# Mutating a nanobody against a YgjP-like protein

The target is a YgjP-like metallopeptidase domain-containing protein from Bacteria candidate phyla.

Target sequence: MEAQKQIKVNGQTINYTLKTSKKANRLRLTISLKEGLIATKPERMSQNIVEGFILKKANWVIRKLDQLNGDKIKTNFFQGASKSYKVNKQMAEKFIQERVLALNKNYGFTFQRVCVKNQKTRWGSCSKKGNLNFNYKILFLPQELSDYIVVHELCHLKELNHSKKFWKLVAQSTPDHLKRRKILKGLSQKS

Starting nanobody, numbered sequentially along the chain: QVQLVESGGGSVQPGGSLRLSCVVSGYTYGIQRMGWFRQVPGKGLEWVSGINIESGSAYYADSVKGRFTISQDNAKNTVYLQMNSLKPEDTAMYYCAALSFDYGTGAAYEYWGKGTQVTVSS

Predicted starting complex, target first:
Amino acid sequence: MEAQKQIKVNGQTINYTLKTSKKANRLRLTISLKEGLIATKPERMSQNIVEGFILKKANWVIRKLDQLNGDKIKTNFFQGASKSYKVNKQMAEKFIQERVLALNKNYGFTFQRVCVKNQKTRWGSCSKKGNLNFNYKILFLPQELSDYIVVHELCHLKELNHSKKFWKLVAQSTPDHLKRRKILKGLSQKS
Amino acid sequence: QVQLVESGGGSVQPGGSLRLSCVVSGYTYGIQRMGWFRQVPGKGLEWVSGINIESGSAYYADSVKGRFTISQDNAKNTVYLQMNSLKPEDTAMYYCAALSFDYGTGAAYEYWGKGTQVTVSS
């Protein structure tokens, strides 16, 4: 059985579909592009309990719904920007150059230049000549992750291999680099 | 839901100035960068300027550097583009954009305004 319901969360009215399932033993919230917020409850659970749980998860629900709306807007505009290396190249160059200069204040390394590329498999690299190369897509990462990538390539100016000395250099500015690397690995698998 | 509303466009003679505003409303958690893009009818989208929200660091396309200034007022959830020494080549629809990242979905999301027209004509 399904019913359309409304709930106010932080002054916003949110629509959701209430489903009652005889087979369900617990409440489940799901959010999809096609159907929005769906709450599936056991037959004996009251709607008040369902709405109490939605309010408890309000930040997650609002964020997911906003992102689905942003995806629709982004998809329409981003079909043009899926040609997006050309549109984003200069922005990526200026952003990455600023981050390299800012983060290199922690190290003081000499480098030749910063290059932005459209690569499928790499976030960045460092040449023996001191050219720092970055995928333009780091522009779309949270800054803590893009900064880790920048620091990683900066540290290759001094240590070419992933030795203990290399990771000690990275840790000088980014002590949680293992956590950031694990998150980055997960993101590349979700594309 | 997140909405971006641009204002401040209009018509001006070459050498004139305009100030664009972009007001962010709704859920703003996780917005890390904002910026301006522009489009001349029949041509591709061109990046103009960007700002990192946390640090305030600003960056500019070569075509506008020295003439345009991006700034923010976090208390008003507003980003500005001060455009000085305007040229006929600056005539375009100007769009505000915001970038956020959600660790829950692992995706980056861009939000776009509907644009404000800037016309520079002699």

Every structure and effect described here comes from a model that predicts and rates the interface, not from measurement.

## R33E+G104I

With R33E+G104I, the nanobody is far less likely to bind, by the model, so the starting sequence remains the working design. In CDR1, R33 lies against target F95 and hydrogen-bonds to the backbone of target L139 and L141. Glutamate cannot donate such bonds, which may be why the variant has no reliable placement. G104 in CDR3 has no lasting contact, though its mutation could also contribute.

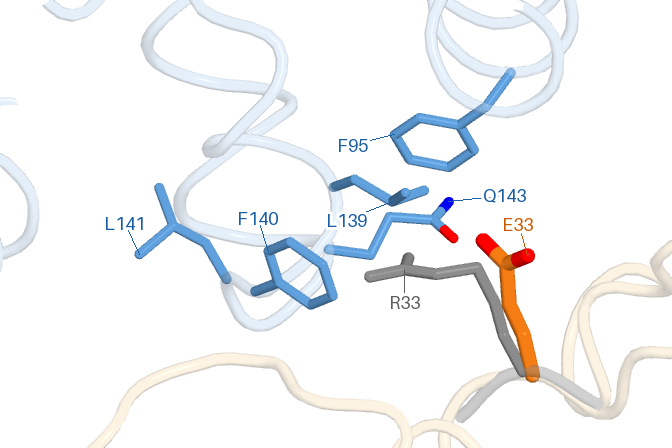
R33E overlaid on the earlier pose, with the old side chain gray, the new one orange and target residues, including F95, L139 and L141, blue. Only one of the repeated predictions is pictured each time, with dashes for its possible hydrogen bonds; some don't hold up in repeat predictions, and the text doesn't count them.

## Y29L+Y59F

Predicted affinity is essentially unchanged by Y29L+Y59F, and the pair is not kept. Position 29 in CDR1 stays out of steady contact. In CDR2, F59 meets target K94, F95 and E98 as the tyrosine does, despite a shifted pose, suggesting that the hydroxyl is dispensable.

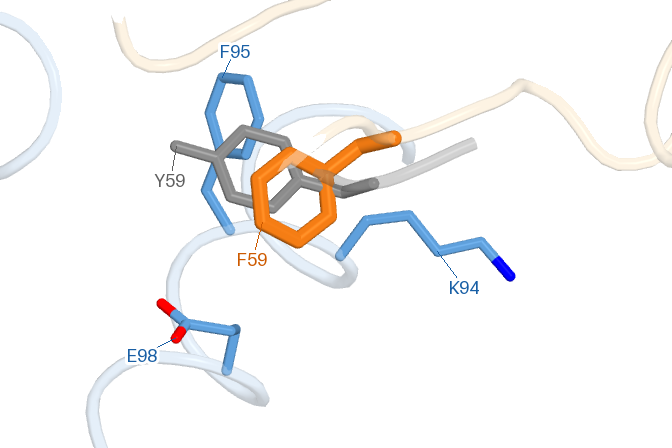
Y59F beside target K94, F95 and E98.

## S100A+A108L

S100A+A108L is predicted to bind more tightly and becomes the working design. In CDR3, A108 reaches only target F140, whereas leucine also reaches K137. A100 grazes F140, where serine had no steady contact.

As the pose adjusts, binder Q32 gains packing against target F140 and L141, and binder R33 against L139, while binder D62 and Y103 lose hydrogen bonds. Better nonpolar coverage around F140 plausibly outweighs those losses, but neither mutation can be credited alone.

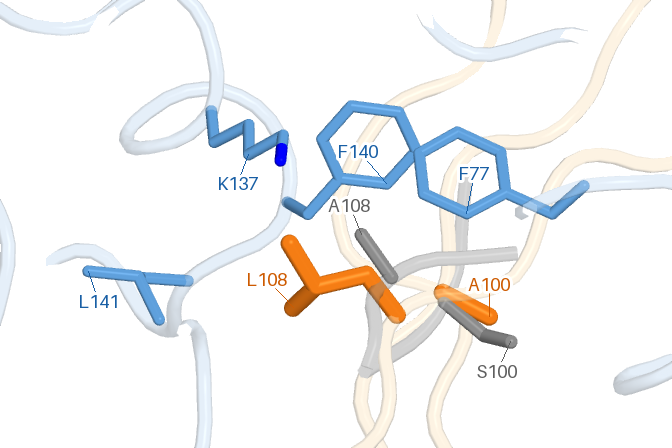
A108L and S100A near target K137 and F140, with the old binder overlaid on the new pose.

## R33K+L108K

Predicted affinity decreases sharply with R33K+L108K, which is dropped. The model cannot settle on a pose. Lysine keeps the charge of R33 but lacks the branched group that can offer hydrogen bonds to both target L139 and L141. The other lysine puts a positive charge where leucine lay against target K137 and F140. Either change could be responsible.

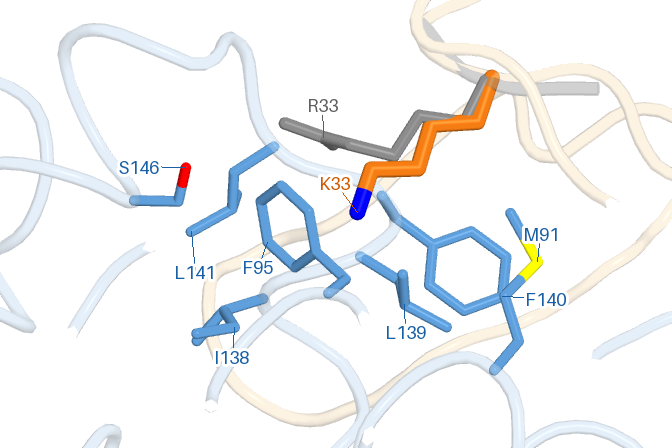
R33K overlaid on the earlier pose, near target F95, L139 and L141.

## F101Y+Y109H

The CDR3 variant F101Y+Y109H is predicted to bind much more weakly and is set aside. Binder F101 nestles among target L141, P142 and L187, but in the shifted pose Y101 rests on F140 instead. Its hydroxyl may suit the original nonpolar site poorly. Binder H109 also gives up the tyrosine's faint contacts, and binder L108 parts from target K137.

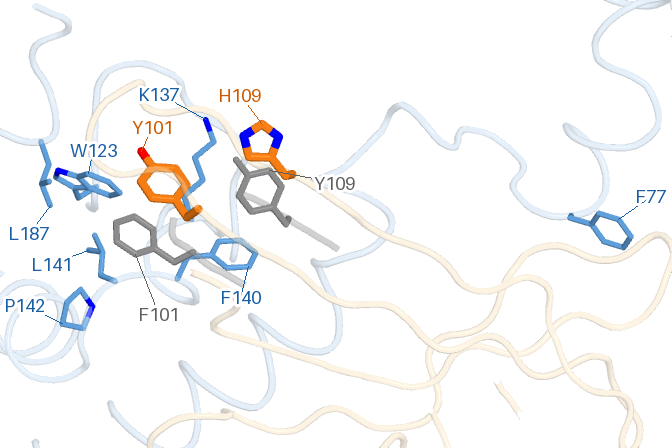
F101Y and Y109H with target residues including F140, L141, P142 and L187.

## N52F+Y109M

N52F+Y109M makes binding far less likely, by the model, and is not adopted. In CDR2, N52 hydrogen-bonds to target Q143; phenylalanine instead presses against target M91, F95 and L139. Binder M109 meets target I73, the pose moves, and binder Q32 leaves target F140. The bulky ring may disturb the surface that binder R33 already uses, so added packing need not help.

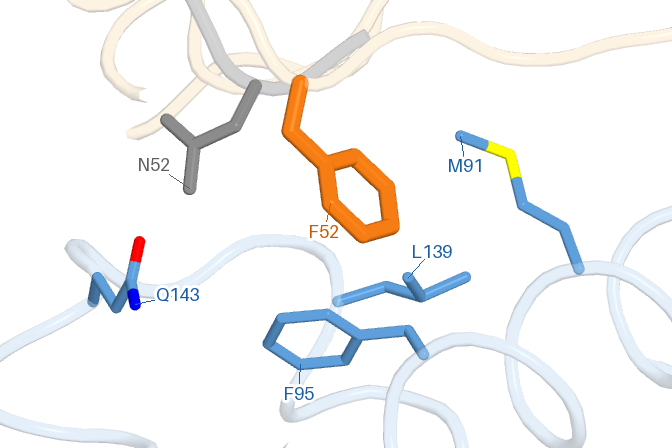
N52F among target M91, F95, L139 and Q143.

## N52T+Y109L

Predicted affinity increases with N52T+Y109L, and both mutations enter the working design. Binder T52 gives up the hydrogen bond to target Q143 and only brushes that residue and F95. Binder L109 keeps a light touch on target F140 but loses those on I73 and K74. These contacts do not explain the gain, although they suggest that the bond to Q143 is not essential.

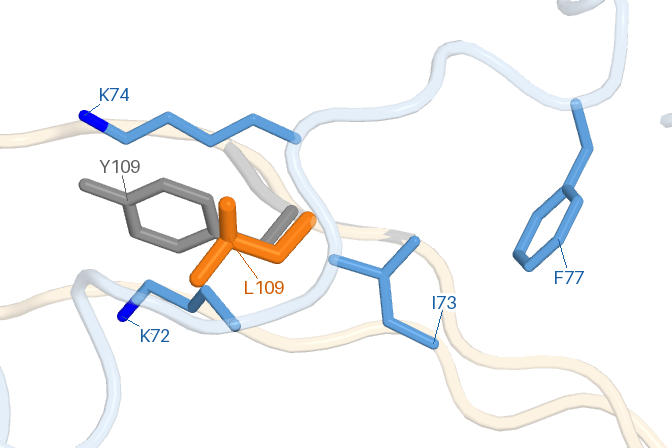
Y109L near target K72, I73, K74 and F77.

## S57D+F101Y

S57D+F101Y is predicted to bind more weakly, so the working design stands. This time binder Y101 stays against target L141, P142 and L187, while D57 in CDR2 makes a new, glancing contact with target R99. The pose shifts, bringing binder Y111 to target K74. Burying a hydroxyl among nonpolar side chains may be costly, which fits both variants containing F101Y, though neither isolates it.

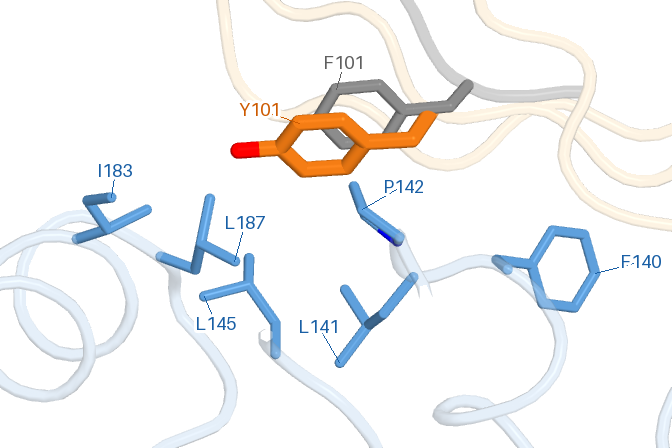
F101Y with target residues including L141, P142 and L187.

## A100L+L108I

By the model, A100L+L108I is about as likely to bind as the working design, and it is not carried forward. Binder I108 covers target K137 and F140 just as leucine does, so either aliphatic shape seems to serve. Binder L100, although larger than alanine, still only skims F140.

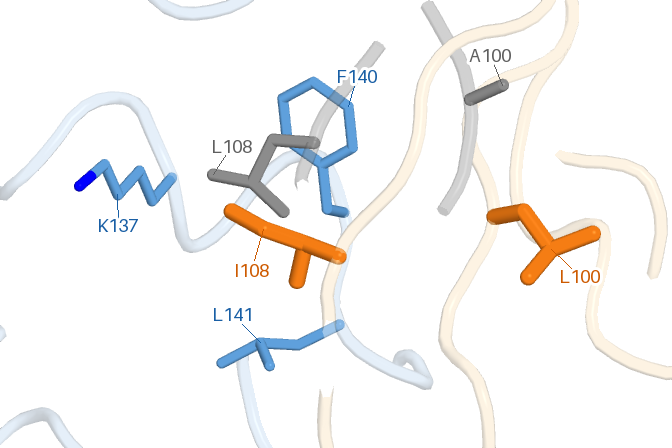
L108I and A100L beside target K137, F140 and L141.

## I31T+Y103L

I31T+Y103L leaves predicted affinity about level and is not retained. Neither residue at CDR1 position 31 engages the target consistently. In CDR3, Y103 lies against target P142, a contact that leucine loses as the pose moves. That contact appears to contribute little.

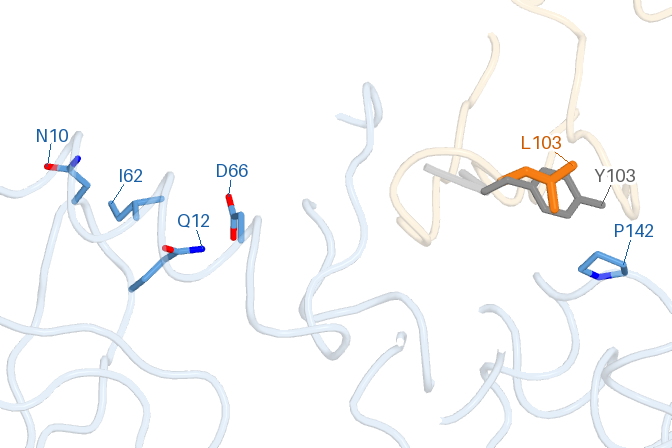
Y103L with target N10, Q12, I62, D66 and P142.

## R33I+Y59L

A large decrease in predicted affinity follows R33I+Y59L, and the variant is discarded. No dependable pose emerges. An isoleucine side chain cannot reproduce the hydrogen bonds from R33 to the target backbone, and leucine lacks the flat ring that Y59 lays along target K94, F95 and E98. Their effects cannot be separated here.

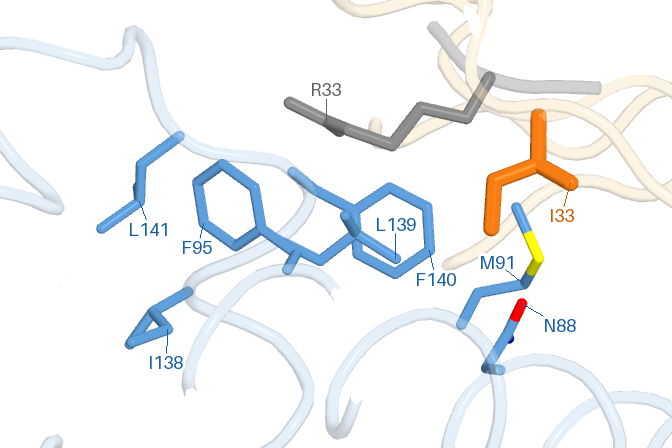
R33I with target residues including F95, L139 and L141.

## Y27Q+L109W

Y27Q+L109W is predicted to bind about as tightly as the working design, which stays in place. Position 27 in CDR1 has no stable contact before or after. Binder W109, in a shifted pose, trades a faint contact with target F140 for packing against N69, G70 and I73. Reaching this other surface brings no evident net benefit.

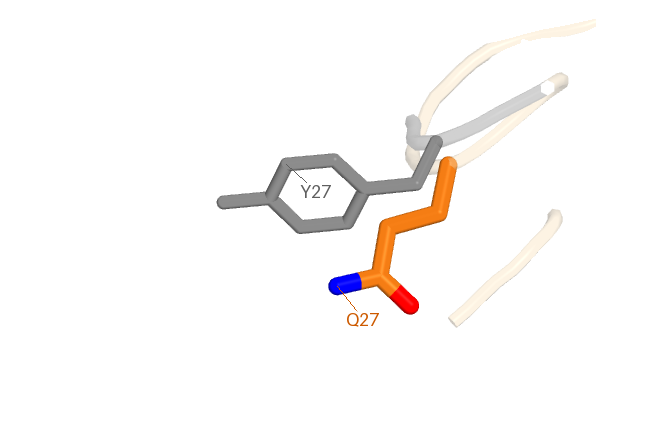
Y27Q with the old binder overlaid on the new pose and no target residue near enough to draw.

## Y59F+A100G

The model finds little difference in the likelihood of binding for Y59F+A100G, so neither mutation is kept. Binder F59 holds on to target K94 and F95 but exchanges E98 for M91, which framework residue F37 also meets as the nanobody shifts. Binder G100 still grazes target F140. Again, the ring at position 59 seems sufficient without its hydroxyl.

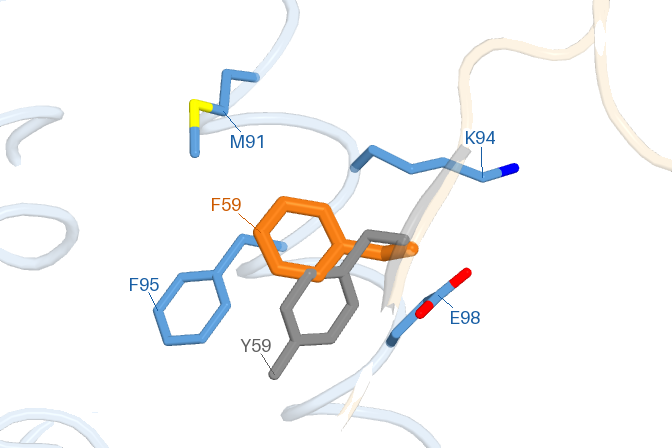
Y59F near target M91, K94, F95 and E98, with the old binder overlaid on the new pose.

## Y27V+R33Y

Much weaker binding is predicted for Y27V+R33Y, and it is rejected. Binder Y33 fits against target M91, F95 and L139 but makes neither of arginine's hydrogen bonds to the backbone. In the altered pose, binder E110 leaves target F140, while binder Y59 gains a hydrogen bond to target E98. Since position 27 remains out of contact, the loss of arginine is the likelier cause, and packing apparently cannot replace its bonds.

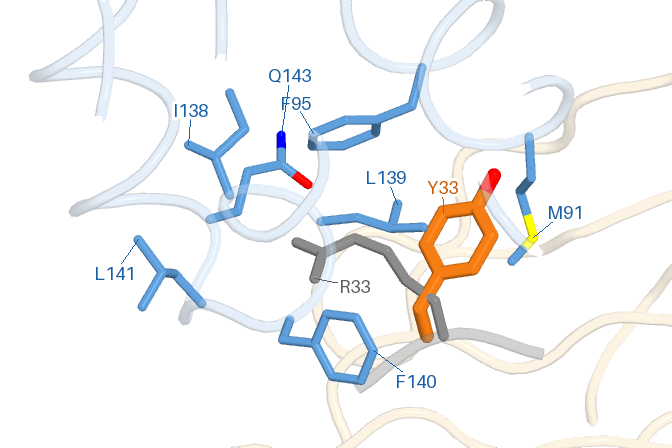
R33Y with target residues including M91, F95, L139 and L141.

## Q32V+E110V

With Q32V+E110V, predicted affinity decreases, and the working design is unchanged. V32 in CDR1 preserves glutamine's contacts with target F140, L141 and P142. In CDR3, E110 hydrogen-bonds to target S84 and N88 and leans on F140; valine keeps only the packing. The missing polar bonds are a plausible cause, though the pose also moves.

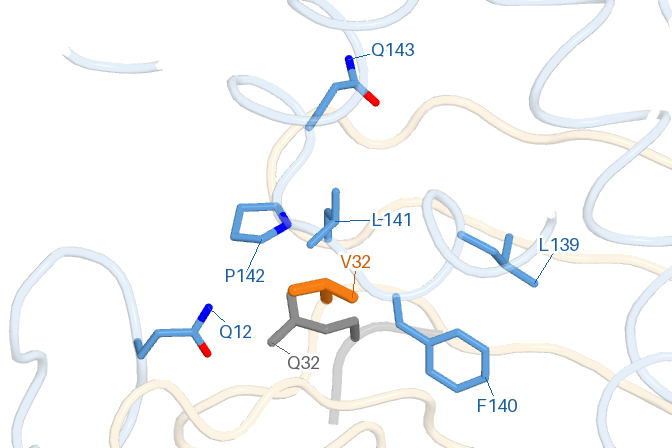
Q32V with target residues including F140, L141 and P142.

## Q32I+E110M

Q32I+E110M is far less likely to bind, by the model, and is also dropped. Binder I32 keeps target L141 and P142 but loses F140. Binder M110 rests against target S82, without any of glutamate's contacts. The shift also pulls binder L99 from target M91 and L139, and binder F101 from L141. E110 may help hold CDR3 in position, but both of its replacements come with a mutation at 32.

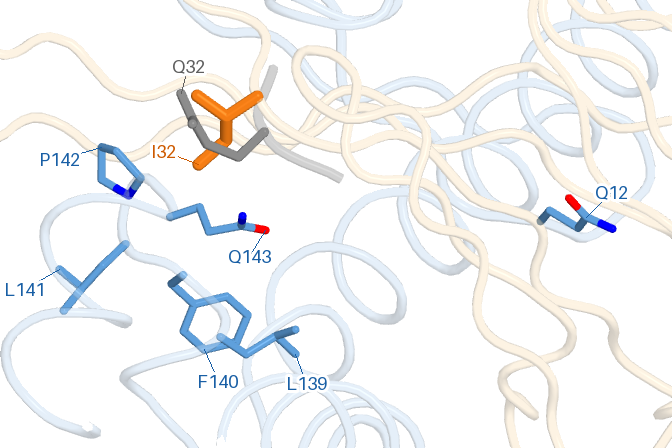
Q32I with target residues including F140, L141 and P142.

## N52T+S100A+A108L+Y109L

The best design overall carries N52T+S100A+A108L+Y109L. It is predicted to bind more tightly than the starting nanobody, and its interface is modelled with confidence.

Final sequence: QVQLVESGGGSVQPGGSLRLSCVVSGYTYGIQRMGWFRQVPGKGLEWVSGITIESGSAYYADSVKGRFTISQDNAKNTVYLQMNSLKPEDTAMYYCAALAFDYGTGALLEYWGKGTQVTVSS

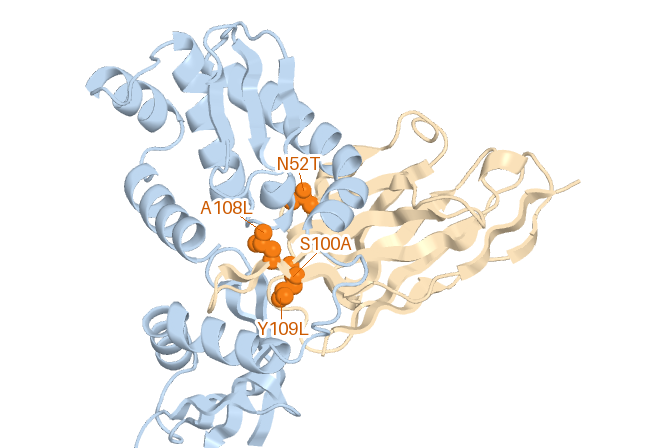
The final complex, with the target pale blue, the binder pale orange and the side chains that differ from the start as orange spheres.

## What the target wants from a binder

The predictions favor arginine at binder position 33, bonded to the backbone of target L139 and L141, with nonpolar packing nearby. Binder L99 covers target M91, L139 and F140, and binder F101 covers L141, P142 and L187. Leucine or isoleucine at binder position 108 spans target K137 and F140, while binder Q32 lies along F140 to P142.

On the target's helical surface from S84 to E98, they favor an aromatic ring at binder position 59 and a hydrogen-bonding glutamate at 110. The nanobody framework adds packing through F37, L45, W47 and W112, and a salt bridge from D62 to target K94, all untested by mutation.

T52 and L109 are favored as a pair, while binder positions 27, 29, 31, 100 and 103 tolerate some change. Although the evidence comes from paired mutations, the predictions argue against replacing R33, even with lysine, and against a hydroxyl on F101, a bulky ring at 52 or a nonpolar residue at 110.